Researcher: The target is gamma-glutamylcyclotransferase from Hyphomicrobiales.

Target sequence: MPLYFAYGANMDVAAMTTRCPKSRPLGLARLAGRRFIVMEAGYASVVRDTRTFVHGLLWDLALSDTPALDRYEEVSHGLYRKAVLPVSRRPAGFVQALIYIGSSAREGAPKSGYLENVIASARALGLPALYISHLESLLPTRC

Starting minibinder: AVEYARGLLEDLSVREALEIVAYSALADMAYALDEGDRRLERYVRRAYREMFRFLRRELRKEQ

Predicted starting complex, target first:
């Protein structure tokens, strides 16, 4: 089974454990050469940017959990495709991982509450402060 | 390590892969130095040296 790199909603360990009960988190990883965006549909995606990283959580995805994860990413969002890309592990290691990538590179406003939850997960995982600041910069201005 | 760089070339040009590996090397070396972990530092240095050697050879093939 491929390893799975989560950079959005599935960094929430509790929610992901419920969705994928036989899968286990493996620690922090990063995807080099990509930049985190909120795509037009309001959910997370990544686009090419050779000078930046996307930080996330690596999962040991159980074979029995793959259909549920695929349904979640297709049913809930409707705009993701699967890819296998090289990622690096913290503190060391290089692996190939399954990644769900949005079909649009056009940026937009996040769905209500979505990005806030992603940021909360990033803080709970201890992702780098500058990366979290980048995520926070994507929040819409409040009135 | 070379397998990681080879994987990048499946989707990217050699020049793009070199840029990615350069930025990754800086980030991983900075982390290893901050941790004071000499084994990690040696591993990082070796891994990225191998990647750069591989990618430089690939770049020369494009000439």
């Amino acid at each position: 089974m491929p390893l799975y790199f989560a950079y959005g909603a599935n960094m929430d360990v509790a929610a992901m454990t419920t969705r994928c009960p036989k899968s286990r988190p493996l620690g922090l990883a990063r995807l080099a050469g990509r930049r985190f965006i909120v795509m037009e549909a309001g959910y997370a995606s990544v686009v090419r940017d050779t000078r930046t990283f996307v930080h996330g959580l690596l999962w040991d995805l159980a074979l029995s959990d793959t259909p549920a994860l695929d349904r979640y990413e297709e049913v809930s969002h409707g705009l993701y495709r699967k890819a296998v890309l090289p990622v690096s592990r913290r503190p060391a290691g290089f692996v190939q991982a399954l990644i769900y990538i949005g079909s649009s590179a056009r940026e937009g406003a996040p769905k209500s509450g979505y990005l806030e939850n992603v940021i909360a997960s990033a803080r709970a995982l201890g992702l780098p402060a500058l990366y979290i600041s980048h995520l926070e910069s994507l929040l819409p201005t409040r009135c | 390590a070379v397998e990681y760089a080879r994987g990048l070339l499946e989707d990217l040009s050699v020049r793009e892969a070199l840029e990615i590996v350069a930025y990754s090397a800086l980030a991983d070396m900075a982390y290893a130095l901050d941790e004071g972990d000499r084994r990690l530092e040696r591993y990082v240095r070796r891994a990225y040296r191998e990647m750069f050697r591989f990618l430089r050879r690939e770049l020369r093939k494009e000439q």

Modeller: Every structure and binding outcome here is a prediction, with no measurement behind it.

Researcher: Ala1→Ser, Tyr23→Asn and Ala47→Thr in the binder: good idea or bad?

Modeller: Good idea: predicted affinity rises sharply. On helix 2, Tyr23 lies against target Arg51, whereas Asn23 hydrogen-bonds to the backbone of target Thr50 and touches Phe53. Ser1 and Thr47 only graze target Phe94. The hydrogen bond may help, but the replacements share the credit. This design becomes the reference, which later steps build on until it is beaten.

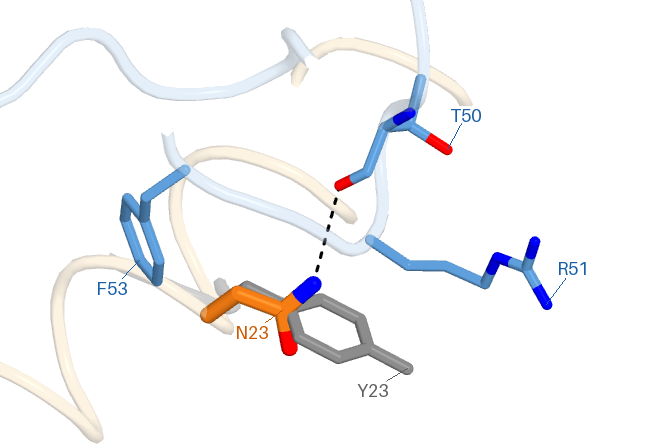
Tyr23→Asn beside target Thr50, Arg51 and Phe53, with the old side chain gray, the new one orange and target residues blue. Dashes in these pictures mark polar contacts in a single prediction; a bond that most other predictions lack is treated as absent in the text.

Researcher: How would Ala27→Glu change the interaction?

Modeller: It would weaken it, the model says. Glu27 keeps alanine's contact with target Phe53 and adds salt bridges to Arg30 and Arg90, while binder Asp11 loses its bridge to target Arg48. Perhaps fitting a long, charged side chain here costs more than it earns.

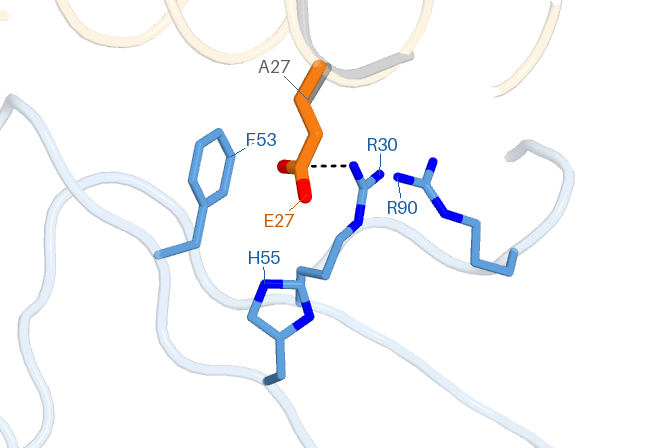
Ala27→Glu with target Arg30, Phe53 and Arg90.

Researcher: Before I order Glu19→Ser, Ile20→Gln and Tyr31→Trp, do they hurt binding?

Modeller: Yes, predicted binding suffers badly, and no reliable complex emerges. In the reference, Glu19 hydrogen-bonds to target Thr50, Ile20 rests on Gly33 and Thr50, and Tyr31 on Arg90 and Pro91. Any of these helix 2 changes could be responsible.

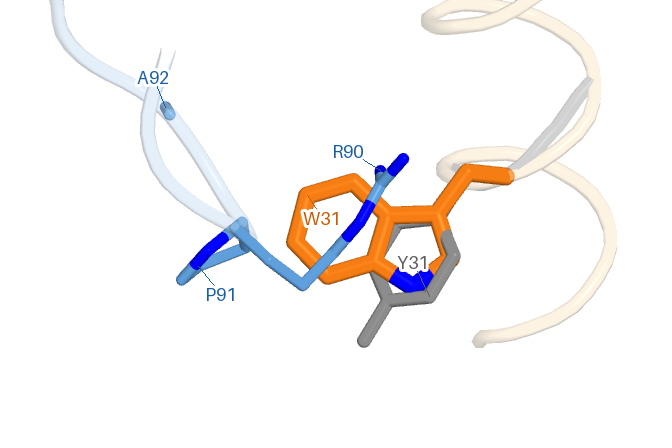
Tyr31→Trp laid onto the reference pose, near target Arg90, Pro91 and Ala92.

Researcher: Does the variant with Asp34→Ser and Thr47→Ala show enhanced affinity?

Modeller: No, predicted affinity is diminished. Binder position 34 has no lasting target contact either way, and both residues at 47 just brush target Phe94. The contacts don't explain the drop.

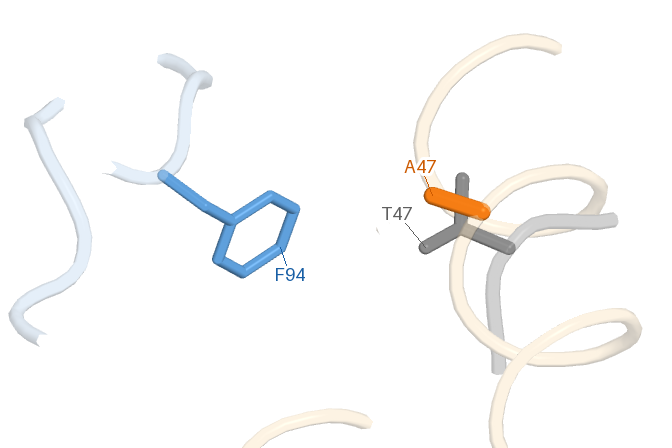
Thr47→Ala beside target Phe94.

Researcher: Does Tyr31→Arg retain less affinity than the reference?

Modeller: Yes, much less is predicted. Tyrosine lies against target Arg90 and Pro91. Arginine still touches Pro91 and hydrogen-bonds to its backbone, but brings positive charge close to Arg90, and binder Leu40 loses Pro91. Repulsion and lost ring packing are the likely costs.

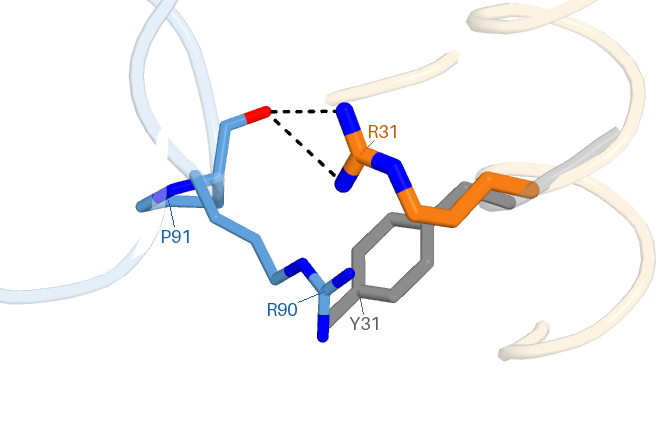
Tyr31→Arg with target Arg90 and Pro91.

Researcher: What do Ser1→Pro, Tyr4→His and Tyr48→Asn do to binding?

Modeller: They weaken predicted binding. Pro1 grazes target Phe94 as serine does, and His4 keeps tyrosine's contacts with Pro86 and Phe94 while adding Val87. Asn48 gives up light contact with target Arg30 and Phe94, and binder Tyr31 slips off Pro91. Losing aromatic bulk may matter, but no single cause stands out.

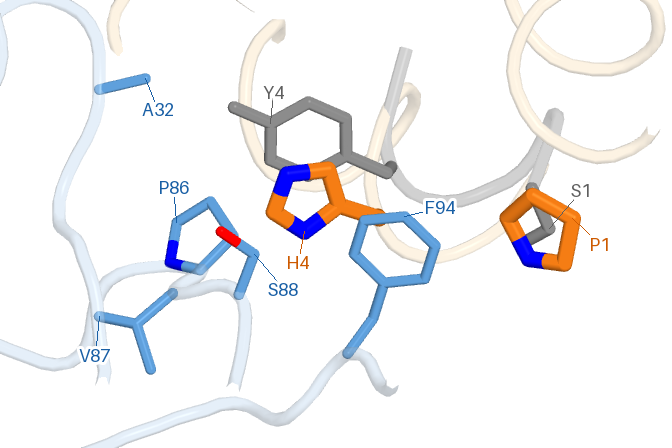
Tyr4→His and Ser1→Pro near target Pro86, Val87 and Phe94.

Researcher: Leu26→Arg: good idea or bad?

Modeller: Neither, really. Predicted binding holds steady, probably because neither side chain engages the target from this spot on helix 2. The reference keeps leucine.

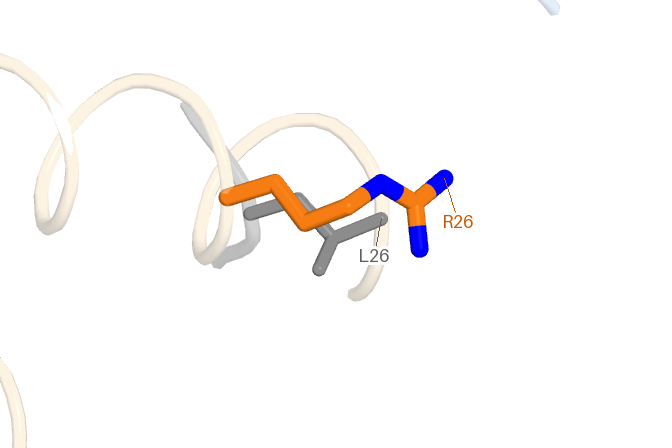
Leu26→Arg, with no target residue close enough to draw.

Researcher: How would Tyr4→Arg with Glu19→Tyr change the interaction?

Modeller: They would weaken it greatly, by prediction, leaving no dependable pose. The pair removes the ring that sits on target Pro86 and Phe94 and the carboxylate that hydrogen-bonds to Thr50. Added positive charge may also suit this arginine-rich site poorly.

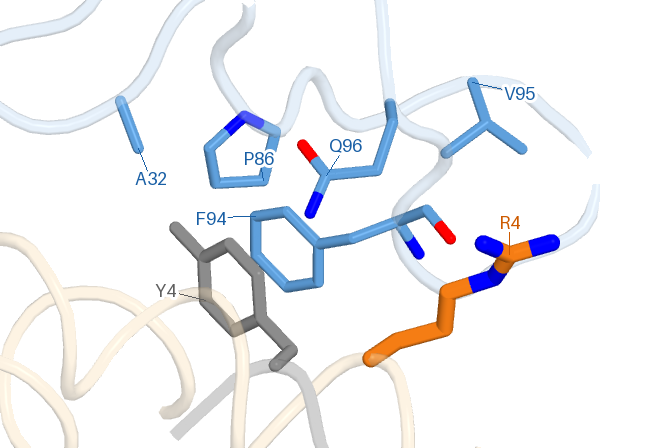
Tyr4→Arg near target Pro86, Phe94, Val95 and Gln96.

Researcher: Before I order Ala27→Asp, does it hurt binding?

Modeller: No, it's predicted to be essentially neutral. Asp27 keeps the contact with target Phe53 and forms salt bridges with Arg30 and Arg90. The shorter acid seems easier to accommodate than glutamate, yet its bridges bring no net gain, possibly because charges must shed water to pair. Alanine stays.

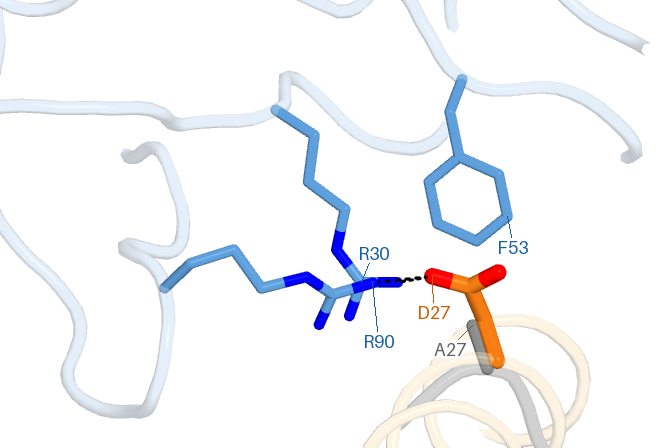
Ala27→Asp with target Arg30, Phe53 and Arg90.

Researcher: Does Leu18→Arg with Met51→Phe show enhanced affinity?

Modeller: Yes, predicted affinity is enhanced, and both enter the reference. Binder position 18 stays clear of the target. On helix 3, Phe51 takes over methionine's contact with target Phe94, and Thr47 settles against that ring too. Binder Asp11 gains bonds to target Arg34 and the Arg48 backbone, though Leu40 loses Pro91. Aromatic packing is a plausible cause, but Arg18 may contribute.

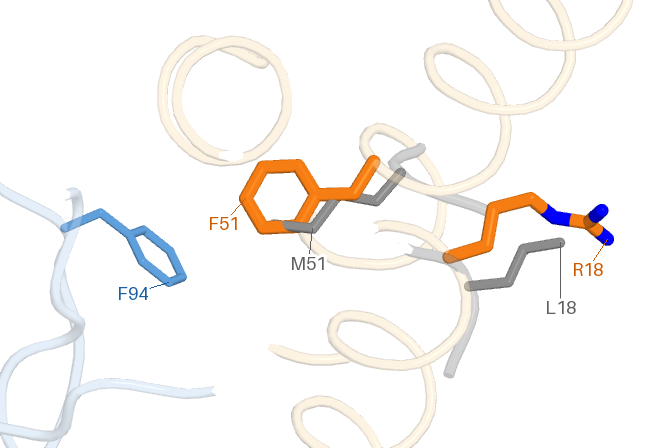
Met51→Phe and Leu18→Arg, with target Phe94.

Researcher: Does the variant with Leu8→Met, Ala27→Gly and Asp28→Asn retain less affinity?

Modeller: Yes, far less is predicted, with no trustworthy pose. In the reference, Leu8 touches target Pro86, Ala27 touches Phe53 and Asp28 pairs with Arg30. Asparagine lacks the charge for that bridge and glycine tends to loosen helices, but their effects can't be separated.

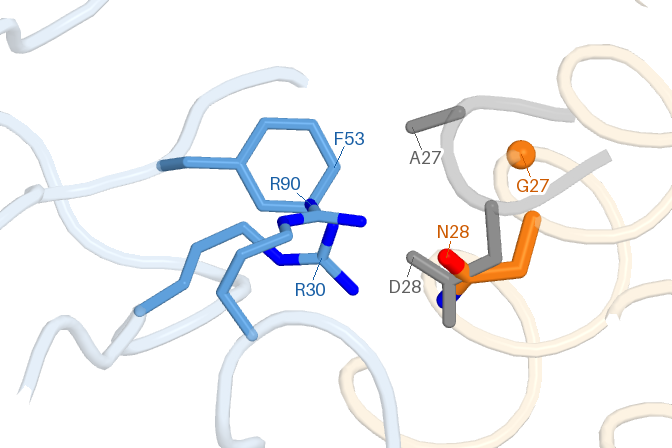
Asp28→Asn and Ala27→Gly laid onto the reference pose, near target Arg30, Phe53 and Arg90.

Researcher: What do Asn23→Phe and Ala27→Asp do to binding?

Modeller: They weaken predicted binding severely. Phe23 trades the hydrogen bond to target Thr50 for packing on Arg51 and Phe53, while Asp27 bridges to Arg30 and Arg90 but leaves Phe53. Since Asp27 alone is neutral on the earlier reference, I suspect the bulky ring or the combination.

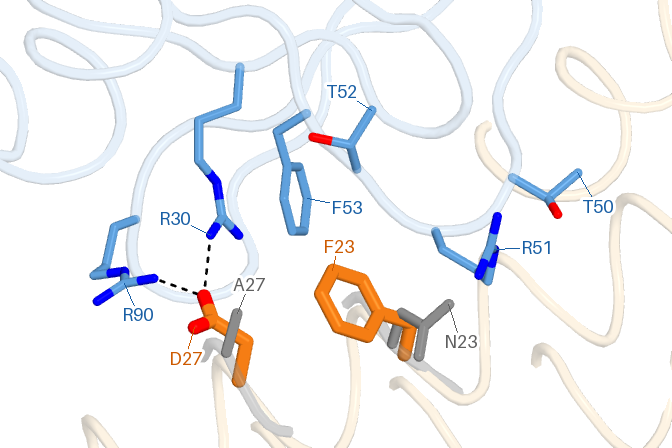
Asn23→Phe and Ala27→Asp near target Arg30, Thr50, Arg51, Phe53 and Arg90.

Researcher: Leu12→Phe: good idea or bad?

Modeller: Good idea: predicted affinity rises, and Phe12 joins the reference. From the loop after helix 1, leucine scarcely reaches target Arg48, while phenylalanine lies against Gly33, Arg34, Arg48 and Thr50. The broad ring probably fills unused space along the arginine side chains. Binder Glu16 also gains a salt bridge to Arg48, and Leu40 regains target Pro91.

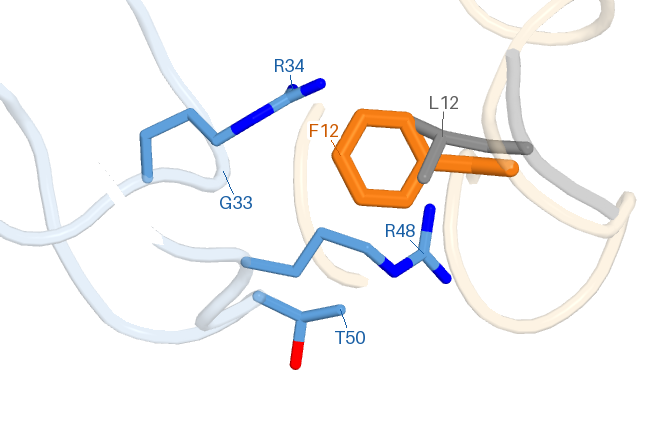
Leu12→Phe with target Gly33, Arg34, Arg48 and Thr50.

Researcher: How would Phe51→Tyr change the interaction?

Modeller: It's expected to weaken it. Tyr51 still meets target Phe94, but binder Thr47 no longer does. The extra hydroxyl may fit poorly in this nonpolar cluster.

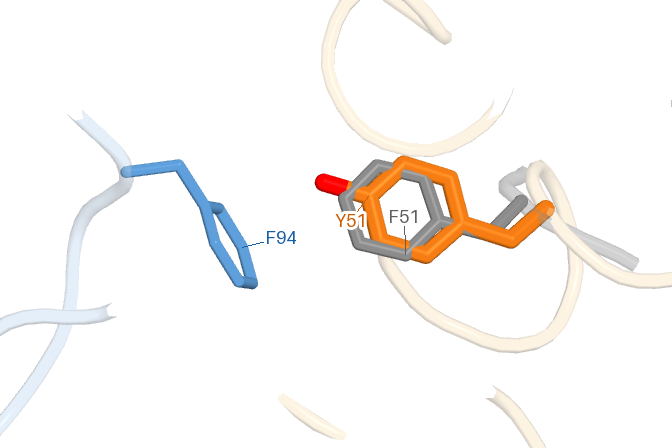
Phe51→Tyr beside target Phe94.

Researcher: Before I order Tyr4→Met, Asp11→Ala and Tyr43→Arg, do they hurt binding?

Modeller: Yes, predicted binding suffers heavily. Met4 keeps target Phe94 but shifts from Pro86 and Val87 to Val95 and Gln96. Ala11 retains the backbone hydrogen bond to target Arg48 but cannot bridge to Arg34, and Arg43 abandons tyrosine's contact with Ala92. With such widespread losses, blame can't be assigned.

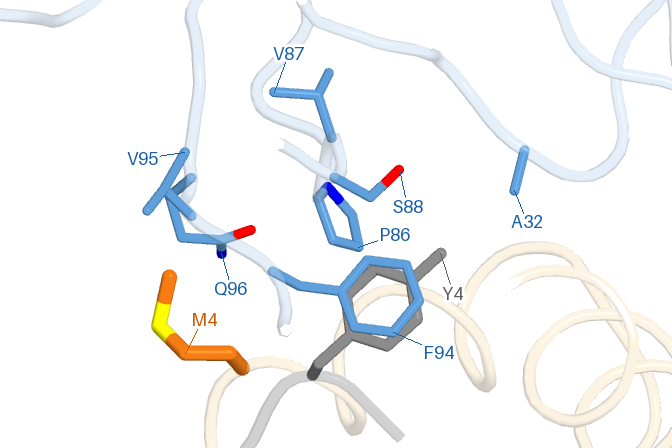
Tyr4→Met among target Pro86, Val87, Phe94, Val95 and Gln96.

Researcher: Does Ser24→Asp show enhanced affinity?

Modeller: No, predicted affinity is comparable, so serine stays. It lightly touches target Arg30, Ala32 and Phe53, whereas aspartate forms a salt bridge with Arg30. Binder Asp28 already pairs with that arginine, which may leave little to gain.

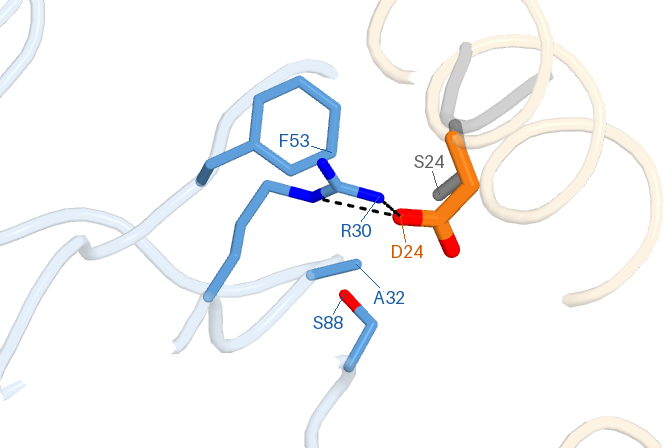
Ser24→Asp with target Arg30, Ala32 and Phe53.

Researcher: Does the variant with Glu16→Leu, Ala27→Ser and Thr47→Lys retain less affinity?

Modeller: Yes, far less by prediction, and its placement is uncertain. Leucine cannot replace Glu16's salt bridge to target Arg48, serine puts a hydroxyl where alanine meets Phe53, and lysine puts a charge where threonine meets Phe94. Each could contribute.

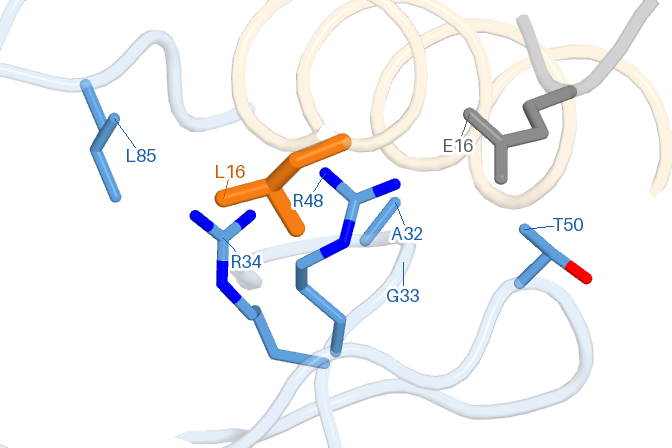
Glu16→Leu laid onto the reference pose, near target Arg34, Arg48 and Thr50.

Researcher: What do Leu40→Tyr and Tyr43→Leu do to binding?

Modeller: They weaken predicted binding. Tyr40 extends leucine's contact with target Pro91 to Arg90 and Ala92, and Leu43 still touches Ala92. However, binder Tyr31 loses Pro91, so the new ring may be competing with it for the same loop.

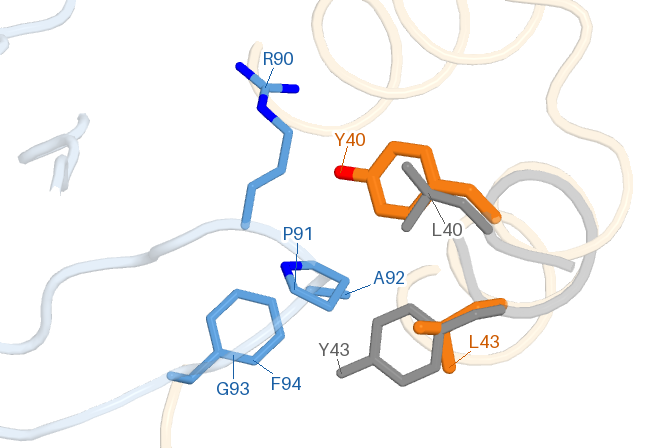
Leu40→Tyr and Tyr43→Leu along target Arg90, Pro91 and Ala92.

Researcher: Asn23→Leu: good idea or bad?

Modeller: Neither: predicted binding is about level, and asparagine stays. Leucine gives up the hydrogen bond to target Thr50's backbone and rests on Arg51 instead. That bond therefore looks dispensable, and modest size may matter more here.

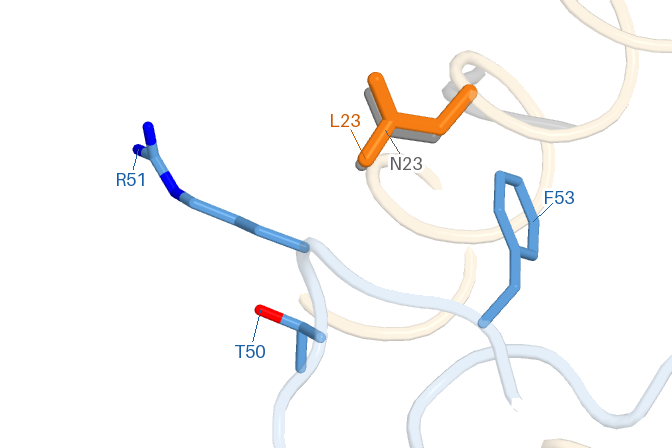
Asn23→Leu with target Thr50, Arg51 and Phe53.

Researcher: Which design comes out best overall?

Modeller: The one carrying Ala1→Ser, Leu12→Phe, Leu18→Arg, Tyr23→Asn, Ala47→Thr and Met51→Phe. It has a confidently modelled interface and is predicted to bind far better than the start.

Its sequence is: SVEYARGLLEDFSVREAREIVANSALADMAYALDEGDRRLERYVRRTYREFFRFLRRELRKEQ

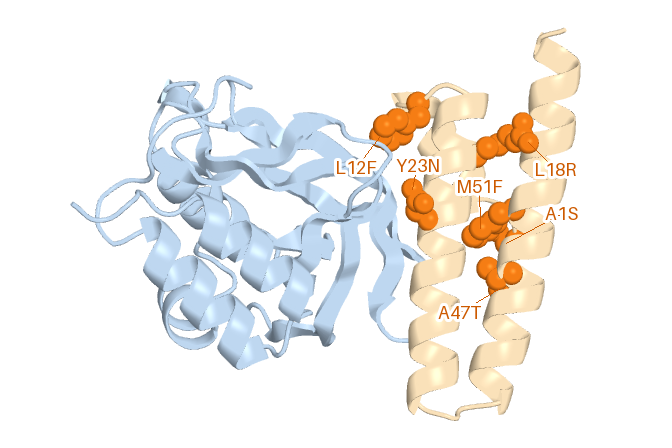
The final complex, with the target pale blue, the binder pale orange and side chains that differ from the start as orange spheres.

Researcher: What does this target want from a binder?

Modeller: The predictions favor aromatic packing supported by a few acids. The clearest cases are binder Phe12 against target Gly33, Arg34, Arg48 and Thr50, Tyr31 against Arg90 and Pro91, and phenylalanine rather than tyrosine at 51 against Phe94. They also favor small Ala27 beside target Phe53 and a medium-sized residue at 23, either asparagine or leucine.

Other contacts look worth keeping, though they are only ever changed in groups. Binder Asp11, Glu16 and Asp28 pair with target Arg34, Arg48 and Arg30 respectively, and Glu19 and Ile20 meet Thr50. Binder Tyr4 and Thr47 flank target Phe94, while Leu40 and Tyr43 cover Pro91 and Ala92.

The predictions argue against arginine at 31, glutamate at 27 and, less certainly, an aromatic ring at 23. Extra aspartates at 24 or 27 form salt bridges without a predicted gain, so complementary charge alone appears insufficient.